# Side-chain replacements at a nanobody interface with a DUF1272 protein

The target is a DUF1272 domain-containing protein: MLELRPNCECCDCDLPPDASHARICSFECTFCAACSEQKLGGLCPNCGGELLARPRRPASKLTDNPASTVRVNTPEGC

The starting nanobody, numbered sequentially rather than by an antibody scheme, is: QVKLQQSGGGLVQPGGSLRLSCAASESSFSLYNVGWYRQAPGNQRELVATIYSEGPTRYADSVKGRFTISRDNAKNTVYLQMNNLEPGDTAVYYCNLKRMLSPYDYYDYWGQGTQVTVSS

Predicted starting complex, target first:
């Protein structure tokens, strides 16, 4: 299941499940659009793959399929 | 496991050049994203340049146009050519090899560090 991670790995801003500005790579490393564009050039610093818009989970599905609470913050890699 | 041996640092005057090298004891070196980081006293470690396994490069804004990262997969070595050096480039420089295995799980290896000092 796609993991909806709670924050940007670069700036630590919150990215709730309904955020329109979350970006992910194929390994689900998660960044905000601002960091993706301004710091990362659209490439994941971990895998090197593209960062694309994260799909938003419909609100009715979140109760049984909750977002992740595992925070990762690695600003030095940005 | 993976050992990284750095070389090429030192003292240089402003406007000068240095080339840093980092040799890896790793037969799958070509699968790693490779980068250079630096840390000045009292500061957080910051990314300087990355060369991804697929080829793309990325540079910190402060070094664009002055520094060039390159790799030689046959020699398991990554290089950082530093031109037009400034006093603000003074730091310990670290090479880094990263290979993502799965979500939350990756190899992450660091060199021992090489001092670069830019002073008039």
């Amino acid at each position: 299941m796609l993991e909806l991670r709670p924050n940007c790995e670069c700036c630590d801003c919150d990215l709730p499940p309904d955020a329109s500005h979350a970006r992910i790579c194929s390994f689900e490393c998660t960044f905000c659009a601002a960091c993706s564009e301004q710091k990362l050039g659209g490439l994941c610093p971990n895998c090197g793959g593209e960062l694309l818009a994260r799909p938003r989970r419909p609100a009715s599905k979140l109760t049984d399929n909750p977002a992740s609470t595992v925070r990762v913050n690695t600003p030095e890699g940005c | 496991q993976v050992k990284l041996q750095q070389s090429g640092g030192g003292l240089v005057q402003p406007g000068g050049s240095l080339r840093l090298s980092c040799a890896a004891s790793e037969s799958s070196f070509s699968l790693y994203n490779v980068g250079w980081y630096r840390q000045a006293p009292g500061n957080q470690r910051e990314l300087v340049a990355t060369i991804y396994s697929e080829g793309p490069t990325r540079y910190a804004d402060s070094v664009k146009g002055r520094f060039t990262i390159s790799r030689d997969n046959a020699k398991n070595t990554v290089y950082l050519q530093m031109n037009n050096l400034e006093p603000g480039d003074t730091a310990v420089y670290y090479c880094n090899l990263k290979r993502m295995l799965s979500p939350y799980d990756y190899y992450d290896y660091w060199g021992q560090g090489t001092q670069v000092t830019v002073s008039s």

Every structure here, and every gain, loss or lack of change, is computed rather than measured.

## CDR2 and the edge of CDR3

The first design makes the replacement Y52N in CDR2, where the binder's Tyr52 lies against the target's Leu43, Pro45 and Gly48. It is predicted to destabilize the complex greatly, and the starting sequence remains the running best. No reliable binding mode emerges. In this sequence context, the ring probably supplies nonpolar contact that a small amide cannot.

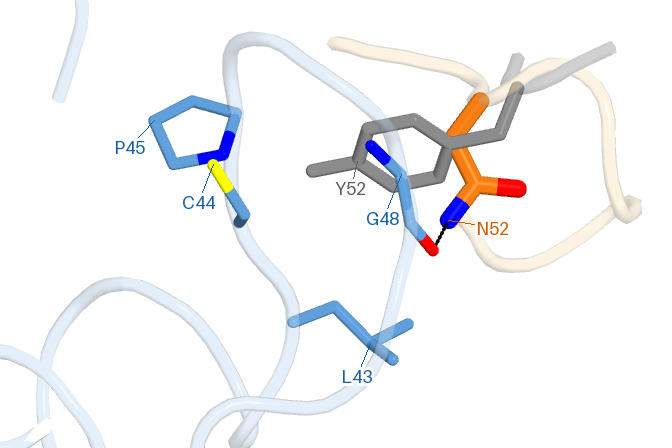
Y52N beside target Leu43, Pro45 and Gly48, with the old side chain in gray, the new one in orange and target residues in blue. In every panel, a dashed line is a polar contact in that particular model; a bond that most other predictions lack is treated as absent in the text.

In CDR3, S102E replaces a serine that only grazes the target's Phe27. The change is predicted to stabilize the complex, and this design becomes the running best. Glu102 makes the same marginal contact, so the contacts do not explain the gain.

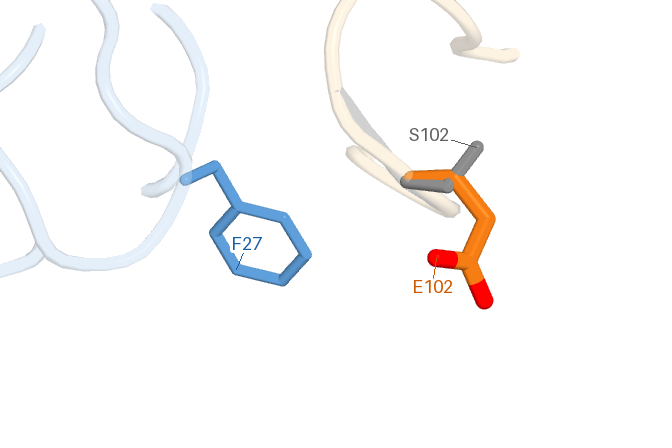
S102E near target Phe27.

The next design pairs R58K with L101I. The binder's Arg58 hydrogen-bonds to the target backbone at Lys39, Gly77 and Cys78 and rests on Leu40, while its Leu101 brushes target Phe27. Strong destabilization is predicted, and neither replacement is kept. Ile101 behaves like the leucine, but Lys58 loses the bond to Gly77. A single amine may bridge backbone carbonyls less well than a broad guanidinium group, although the design does not isolate that effect.

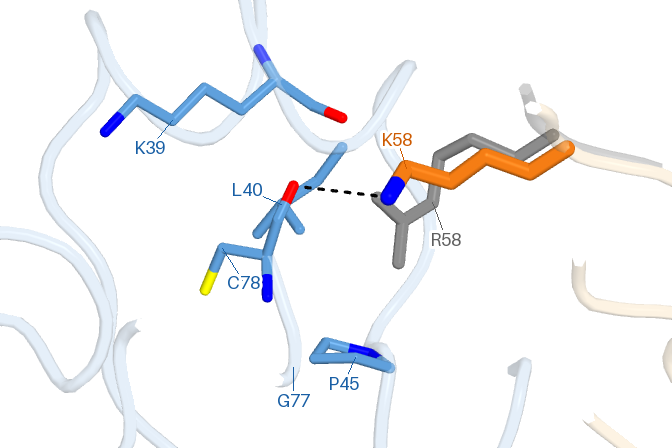
R58K among target Lys39, Leu40, Gly77 and Cys78.

Y52N is then made with Glu102 present, again removing the ring that covers target Leu43, Pro45 and Gly48. The complex is predicted to be severely destabilized, so the running best stands. The nanobody cannot be placed with confidence, which suggests that Glu102 does not compensate for the missing ring.

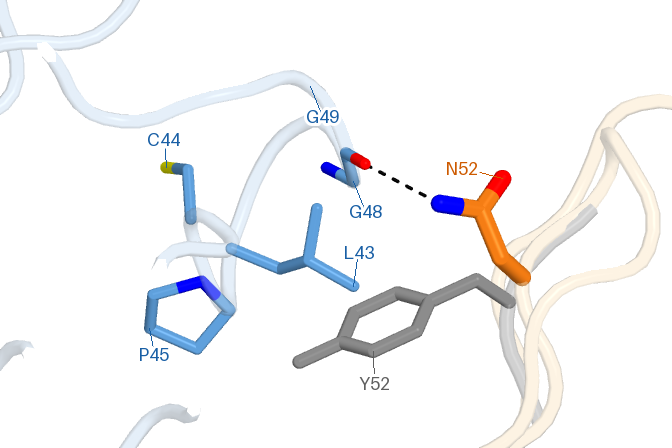
Y52N beside target Leu43, Pro45, Gly48 and Gly49.

Another design combines Y52R, P56K, L101Y and Y104F. The binder's Tyr52 and Pro56 both meet target Leu43, and its Leu101 skims Phe27. Its Tyr104 hydrogen-bonds to target Glu3 and Arg5 and lies against these residues, Val70 and Val72. The set is predicted to destabilize the complex greatly and is discarded. With no dependable structure, the cause is uncertain, though two positive charges beside a leucine are plausibly a poor match.

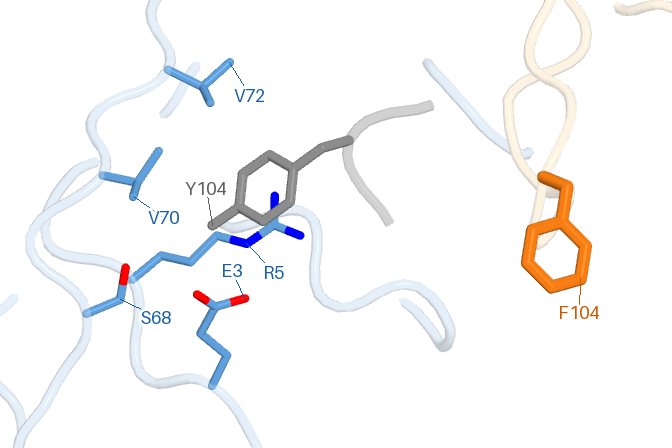
Y104F, laid onto the earlier design's pose, with target Glu3, Arg5, Val70 and Val72.

## The Asn46 loop and the Glu3–Glu28 patch

N33I, Y52N, L101I and P103K together alter all three CDRs. Beforehand, the binder's Asn33 hydrogen-bonds to the backbone of target Asn46, and its Tyr52 covers Leu43, Pro45 and Gly48. Target Phe27 is touched lightly by Leu101 and more fully by Pro103. This combination is predicted to stabilize the complex, and all four replacements enter the running best.

Ile33 now sits against target Asn46 and Cys47, while Lys103 forms salt bridges with target Glu3 and Glu28. Asn52 hardly reaches the target, and the binder's Arg58 loses its bond to Lys39. The new charge pairing and nonpolar contact may make the ring at position 52 dispensable, but no single replacement can be credited.

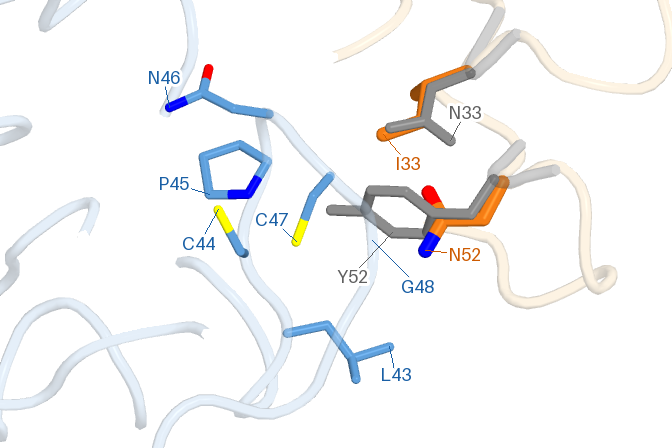
N33I and Y52N along the target loop from Leu43 to Gly48.

R58D and K103M replace the arginine that contacts target Leu40, Gly77 and Cys78 and the lysine that pairs with target Glu3 and Glu28. A large destabilization is predicted, and the pair is dropped. No convincing pose results. Aspartate cannot donate hydrogen bonds to backbone carbonyls and methionine cannot form salt bridges, so either could be responsible.

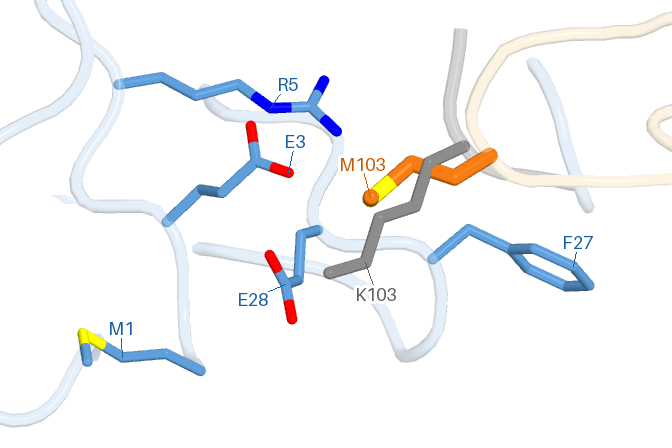
K103M, laid onto the earlier design's pose, near target Glu3, Phe27 and Glu28.

## CDR3 at Glu3, Arg5 and the valines

Y104K alone exchanges the tyrosine that bonds to target Glu3 and Arg5 and leans on Val70 and Val72. It is predicted to destabilize the complex sharply, so the tyrosine stays. Lys104 gains a salt bridge to Glu3 but gives up Arg5 and both valines. Elsewhere, the binder's Asn52 gains a bond to the backbone of target Gly48, and its Met100 parts from Cys29. One charge pair apparently cannot substitute for a side chain that serves both polar and nonpolar neighbors.

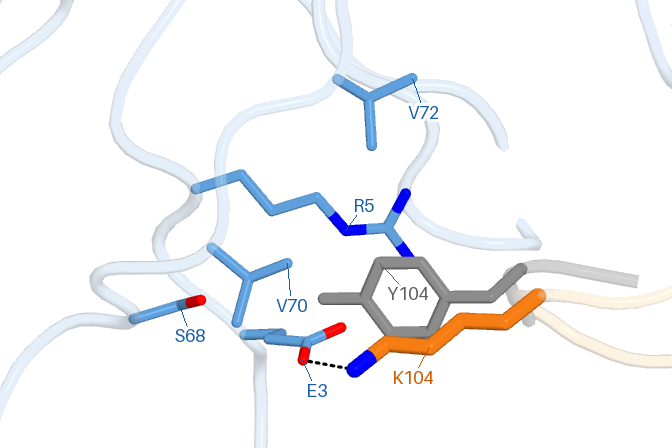
Y104K with target Glu3, Arg5, Val70 and Val72.

Y104N changes the same tyrosine, now alongside Y106W, at a residue that just reaches target Asn46. The prediction is a destabilized complex, and the running best is unchanged. Asn104 has only a glancing contact with target Glu3 and Arg5, Trp106 has no lasting partner, and the binder's Met100 again leaves Cys29. Asparagine is probably too short to span the tyrosine's site, though the tryptophan may also contribute.

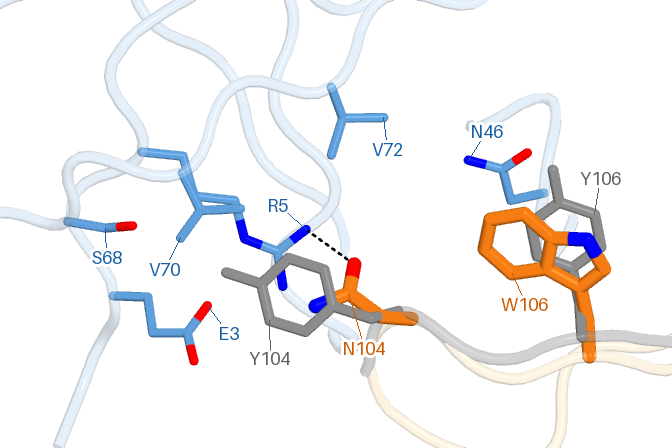
Y104N and Y106W with target Glu3, Arg5, Asn46, Val70 and Val72.

R58L and Y104W act on the arginine bonded to the target's C-terminal backbone and the tyrosine bonded to its Glu3 and Arg5. Together they are predicted to destabilize the complex greatly and are not retained. The modelling yields no trustworthy arrangement. Leucine's lack of side-chain hydrogen bonds and tryptophan's greater bulk are both possible causes.

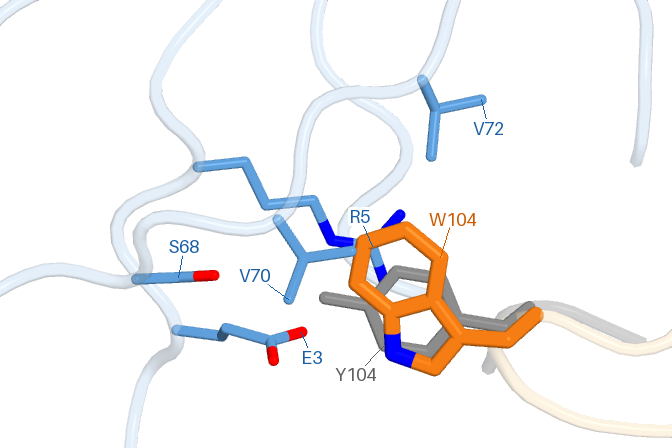
Y104W with target Glu3, Arg5, Val70 and Val72.

## Around Phe27 and Asn46

The following design carries N52L, R58K, M100L and Y104T. The binder's Asn52 grazes target Leu43 and Gly48, and its Met100 nestles among Phe27, Cys29, Asn46 and Cys47. Its Arg58 and Tyr104 hold the target's two terminal segments. Severe destabilization is predicted, leaving the running best in place. No binding mode is assigned with confidence, perhaps because three well-connected side chains change at once.

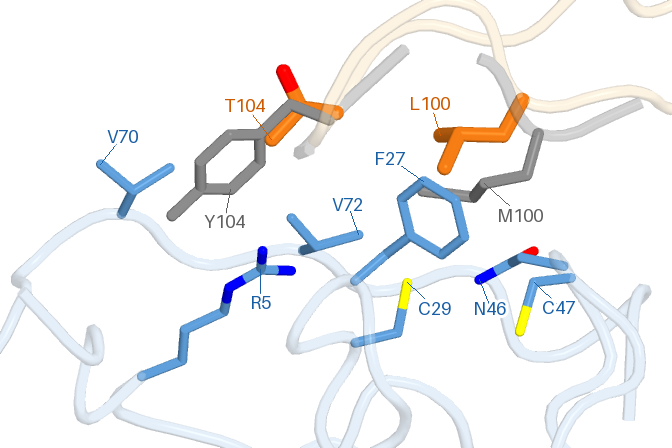
M100L and Y104T, laid onto the earlier design's pose, with target Arg5, Phe27, Cys29, Cys47 and Val70.

P56G, K98R, E102D and Y107E come next. On the binder, Pro56 rests on target Leu43, Lys98 hydrogen-bonds to target Asn46, Glu102 skims target Phe27, and Tyr107 has no persistent contact. The design is predicted to destabilize the complex strongly and is set aside. Arg98 touches Asn46 without the hydrogen bond, and the other new residues make no steady contact. The lost interactions, or a more flexible CDR2 with glycine in place of proline, could account for this.

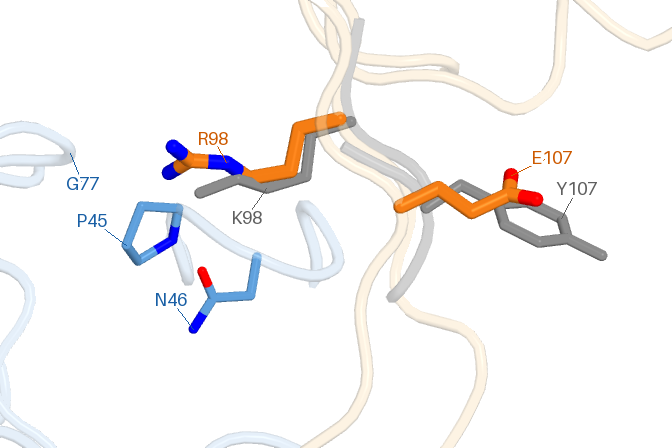
K98R and Y107E with target Pro45, Asn46 and Gly77.

With Y104Q, an amide takes the place of the phenol that spans target Glu3, Arg5, Val70 and Val72. This single replacement is predicted to destabilize the complex and is not adopted. Gln104 contacts only Arg5. The binder's Met100 also loses target Cys29, and its Lys103 loses the salt bridge to Glu3, suggesting that the ring helps position the rest of CDR3.

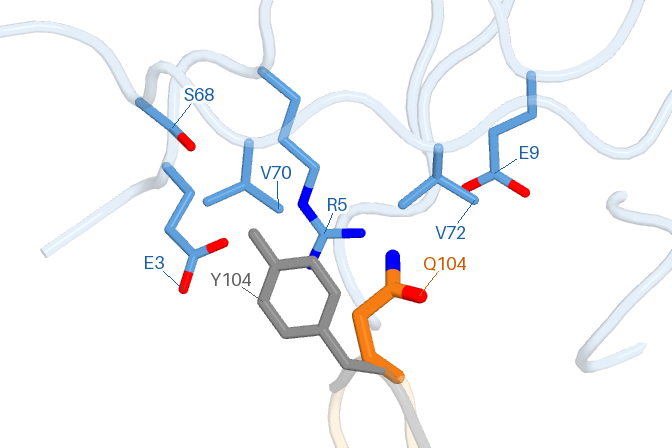
Y104Q with target Glu3, Arg5, Val70 and Val72.

M100F puts an aromatic ring where methionine meets target Phe27, Cys29, Asn46 and Cys47. The predicted destabilization is large, and Met100 is retained. The variant has no credible docked structure. The site may accommodate a slender, flexible chain more readily than a rigid ring, even though both are hydrophobic.

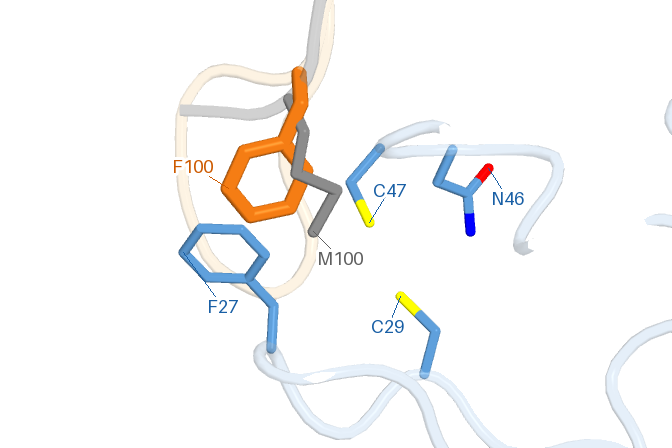
M100F among target Phe27, Cys29, Asn46 and Cys47.

## The CDR loops and their flanking positions

I33N and N52Y restore two starting residues, accompanied by K98R and R99L. In the running best, Ile33 lies on target Asn46 and Cys47, Asn52 brushes target Leu43 and Gly48, Lys98 bonds to Asn46, and Arg99 has no steady partner. The four are predicted to destabilize the complex, and the design is not carried forward.

Asn33 bonds to the backbone of Asn46 and Cys47, Tyr52 covers Leu43 and Gly48, and Arg98 keeps the bond to Asn46. The binder's Arg58 trades target Cys78 for Lys39. These reasonable-looking contacts do not explain the loss, although in general a new hydrogen bond must repay the cost of displacing water.

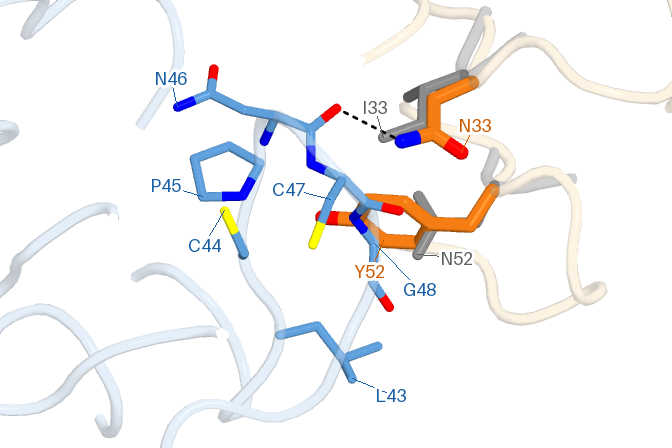
I33N and N52Y beside target Leu43, Asn46, Cys47 and Gly48.

N52L and Y104F replace the asparagine at the fringe of target Leu43 and Gly48 and the tyrosine bonded to target Glu3 and Arg5. The pair is predicted to destabilize the complex greatly, so the running best holds. Leu52 settles against Leu43 and Gly48, the binder's Lys103 gains contact with target Phe27, and its Tyr106 bonds to Asn46. Phe104 still meets target Arg5, Val70 and Val72 but loses the hydrogen bonds. The missing hydroxyl is a likely cause, though an effect of Leu52 cannot be excluded.

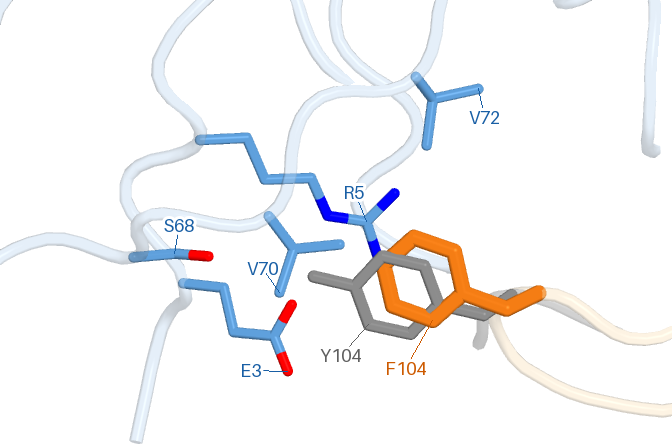
Y104F with target Glu3, Arg5, Val70 and Val72.

V34A in CDR1 and R99L in CDR3 change residues with no sustained target contact. They are predicted to stabilize the complex, giving a new running best. Neither new side chain engages the target, but the neighboring Lys98 now presses against target Asn46 as well as bonding to it. An indirect adjustment of the loops is plausible, and the share of each replacement is unknown.

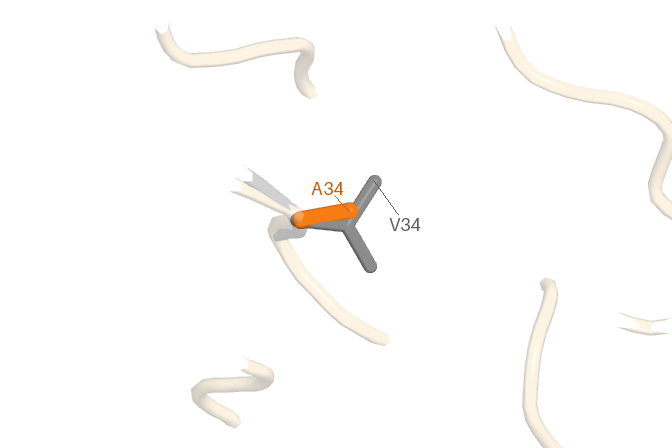
V34A, with no target residue close enough to be drawn.

M100W and Y104Q replace the methionine beside target Phe27, Cys29, Asn46 and Cys47 and the tyrosine beside target Glu3, Arg5 and the valines. Pronounced destabilization is predicted, and both are rejected. No reliable pose is found. The result is consistent with the earlier losses from a ring at position 100 and from glutamine at position 104.

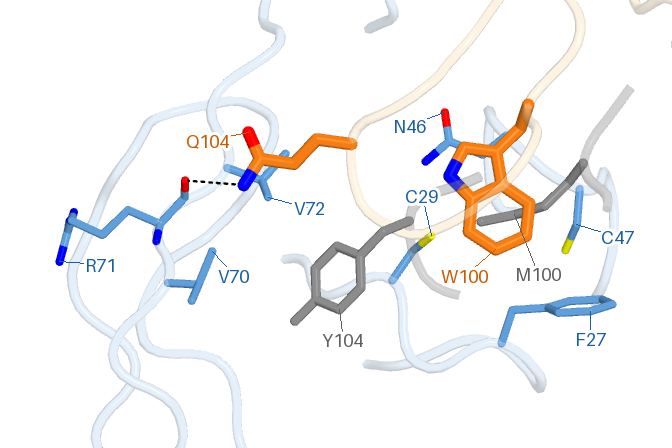
M100W and Y104Q with target Phe27, Cys29, Asn46, Cys47, Val70 and Val72.

## The interface as a whole

The best design overall carries N33I, V34A, Y52N, R99L, L101I, S102E and P103K. Its interface is modelled with confidence, and its complex is predicted to be far more stable than the starting one.

Its sequence is: QVKLQQSGGGLVQPGGSLRLSCAASESSFSLYIAGWYRQAPGNQRELVATINSEGPTRYADSVKGRFTISRDNAKNTVYLQMNNLEPGDTAVYYCNLKLMIEKYDYYDYWGQGTQVTVSS

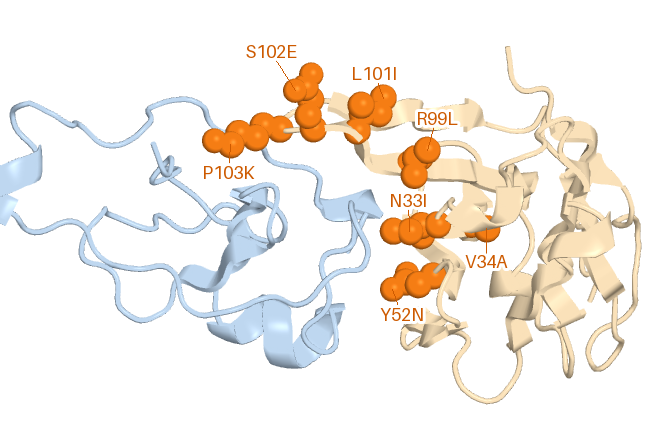
The final complex, with the target in pale blue, the binder in pale orange and side chains that differ from the start as orange spheres.

The predictions favor a binder with tyrosine at position 104, offering a ring to the target's Val70 and Val72 and hydrogen bonds to its Glu3 and Arg5. They favor flexible methionine at 100, against target Phe27, Cys29, Asn46 and Cys47, and arginine at 58, bonding to the target backbone at Lys39 and Gly77. The case for arginine is less direct, since it is never replaced alone.

Support comes from the binder's Lys103, between target Glu3 and Glu28, and from its nonpolar Ile33 and hydrogen-bonding Lys98 at target Asn46, each judged only in combinations. The binder's Pro56 and framework Leu47 add contact with target Leu43 and Gly77, respectively.

The predictions disfavor aromatic bulk at 100, nonaromatic polar residues at 104, and designs that give up Arg58 or the Tyr104 hydroxyl. Position 52 depends on context: exchanging its tyrosine for asparagine is costly alone, yet tolerated alongside the replacements at 33, 101 and 103.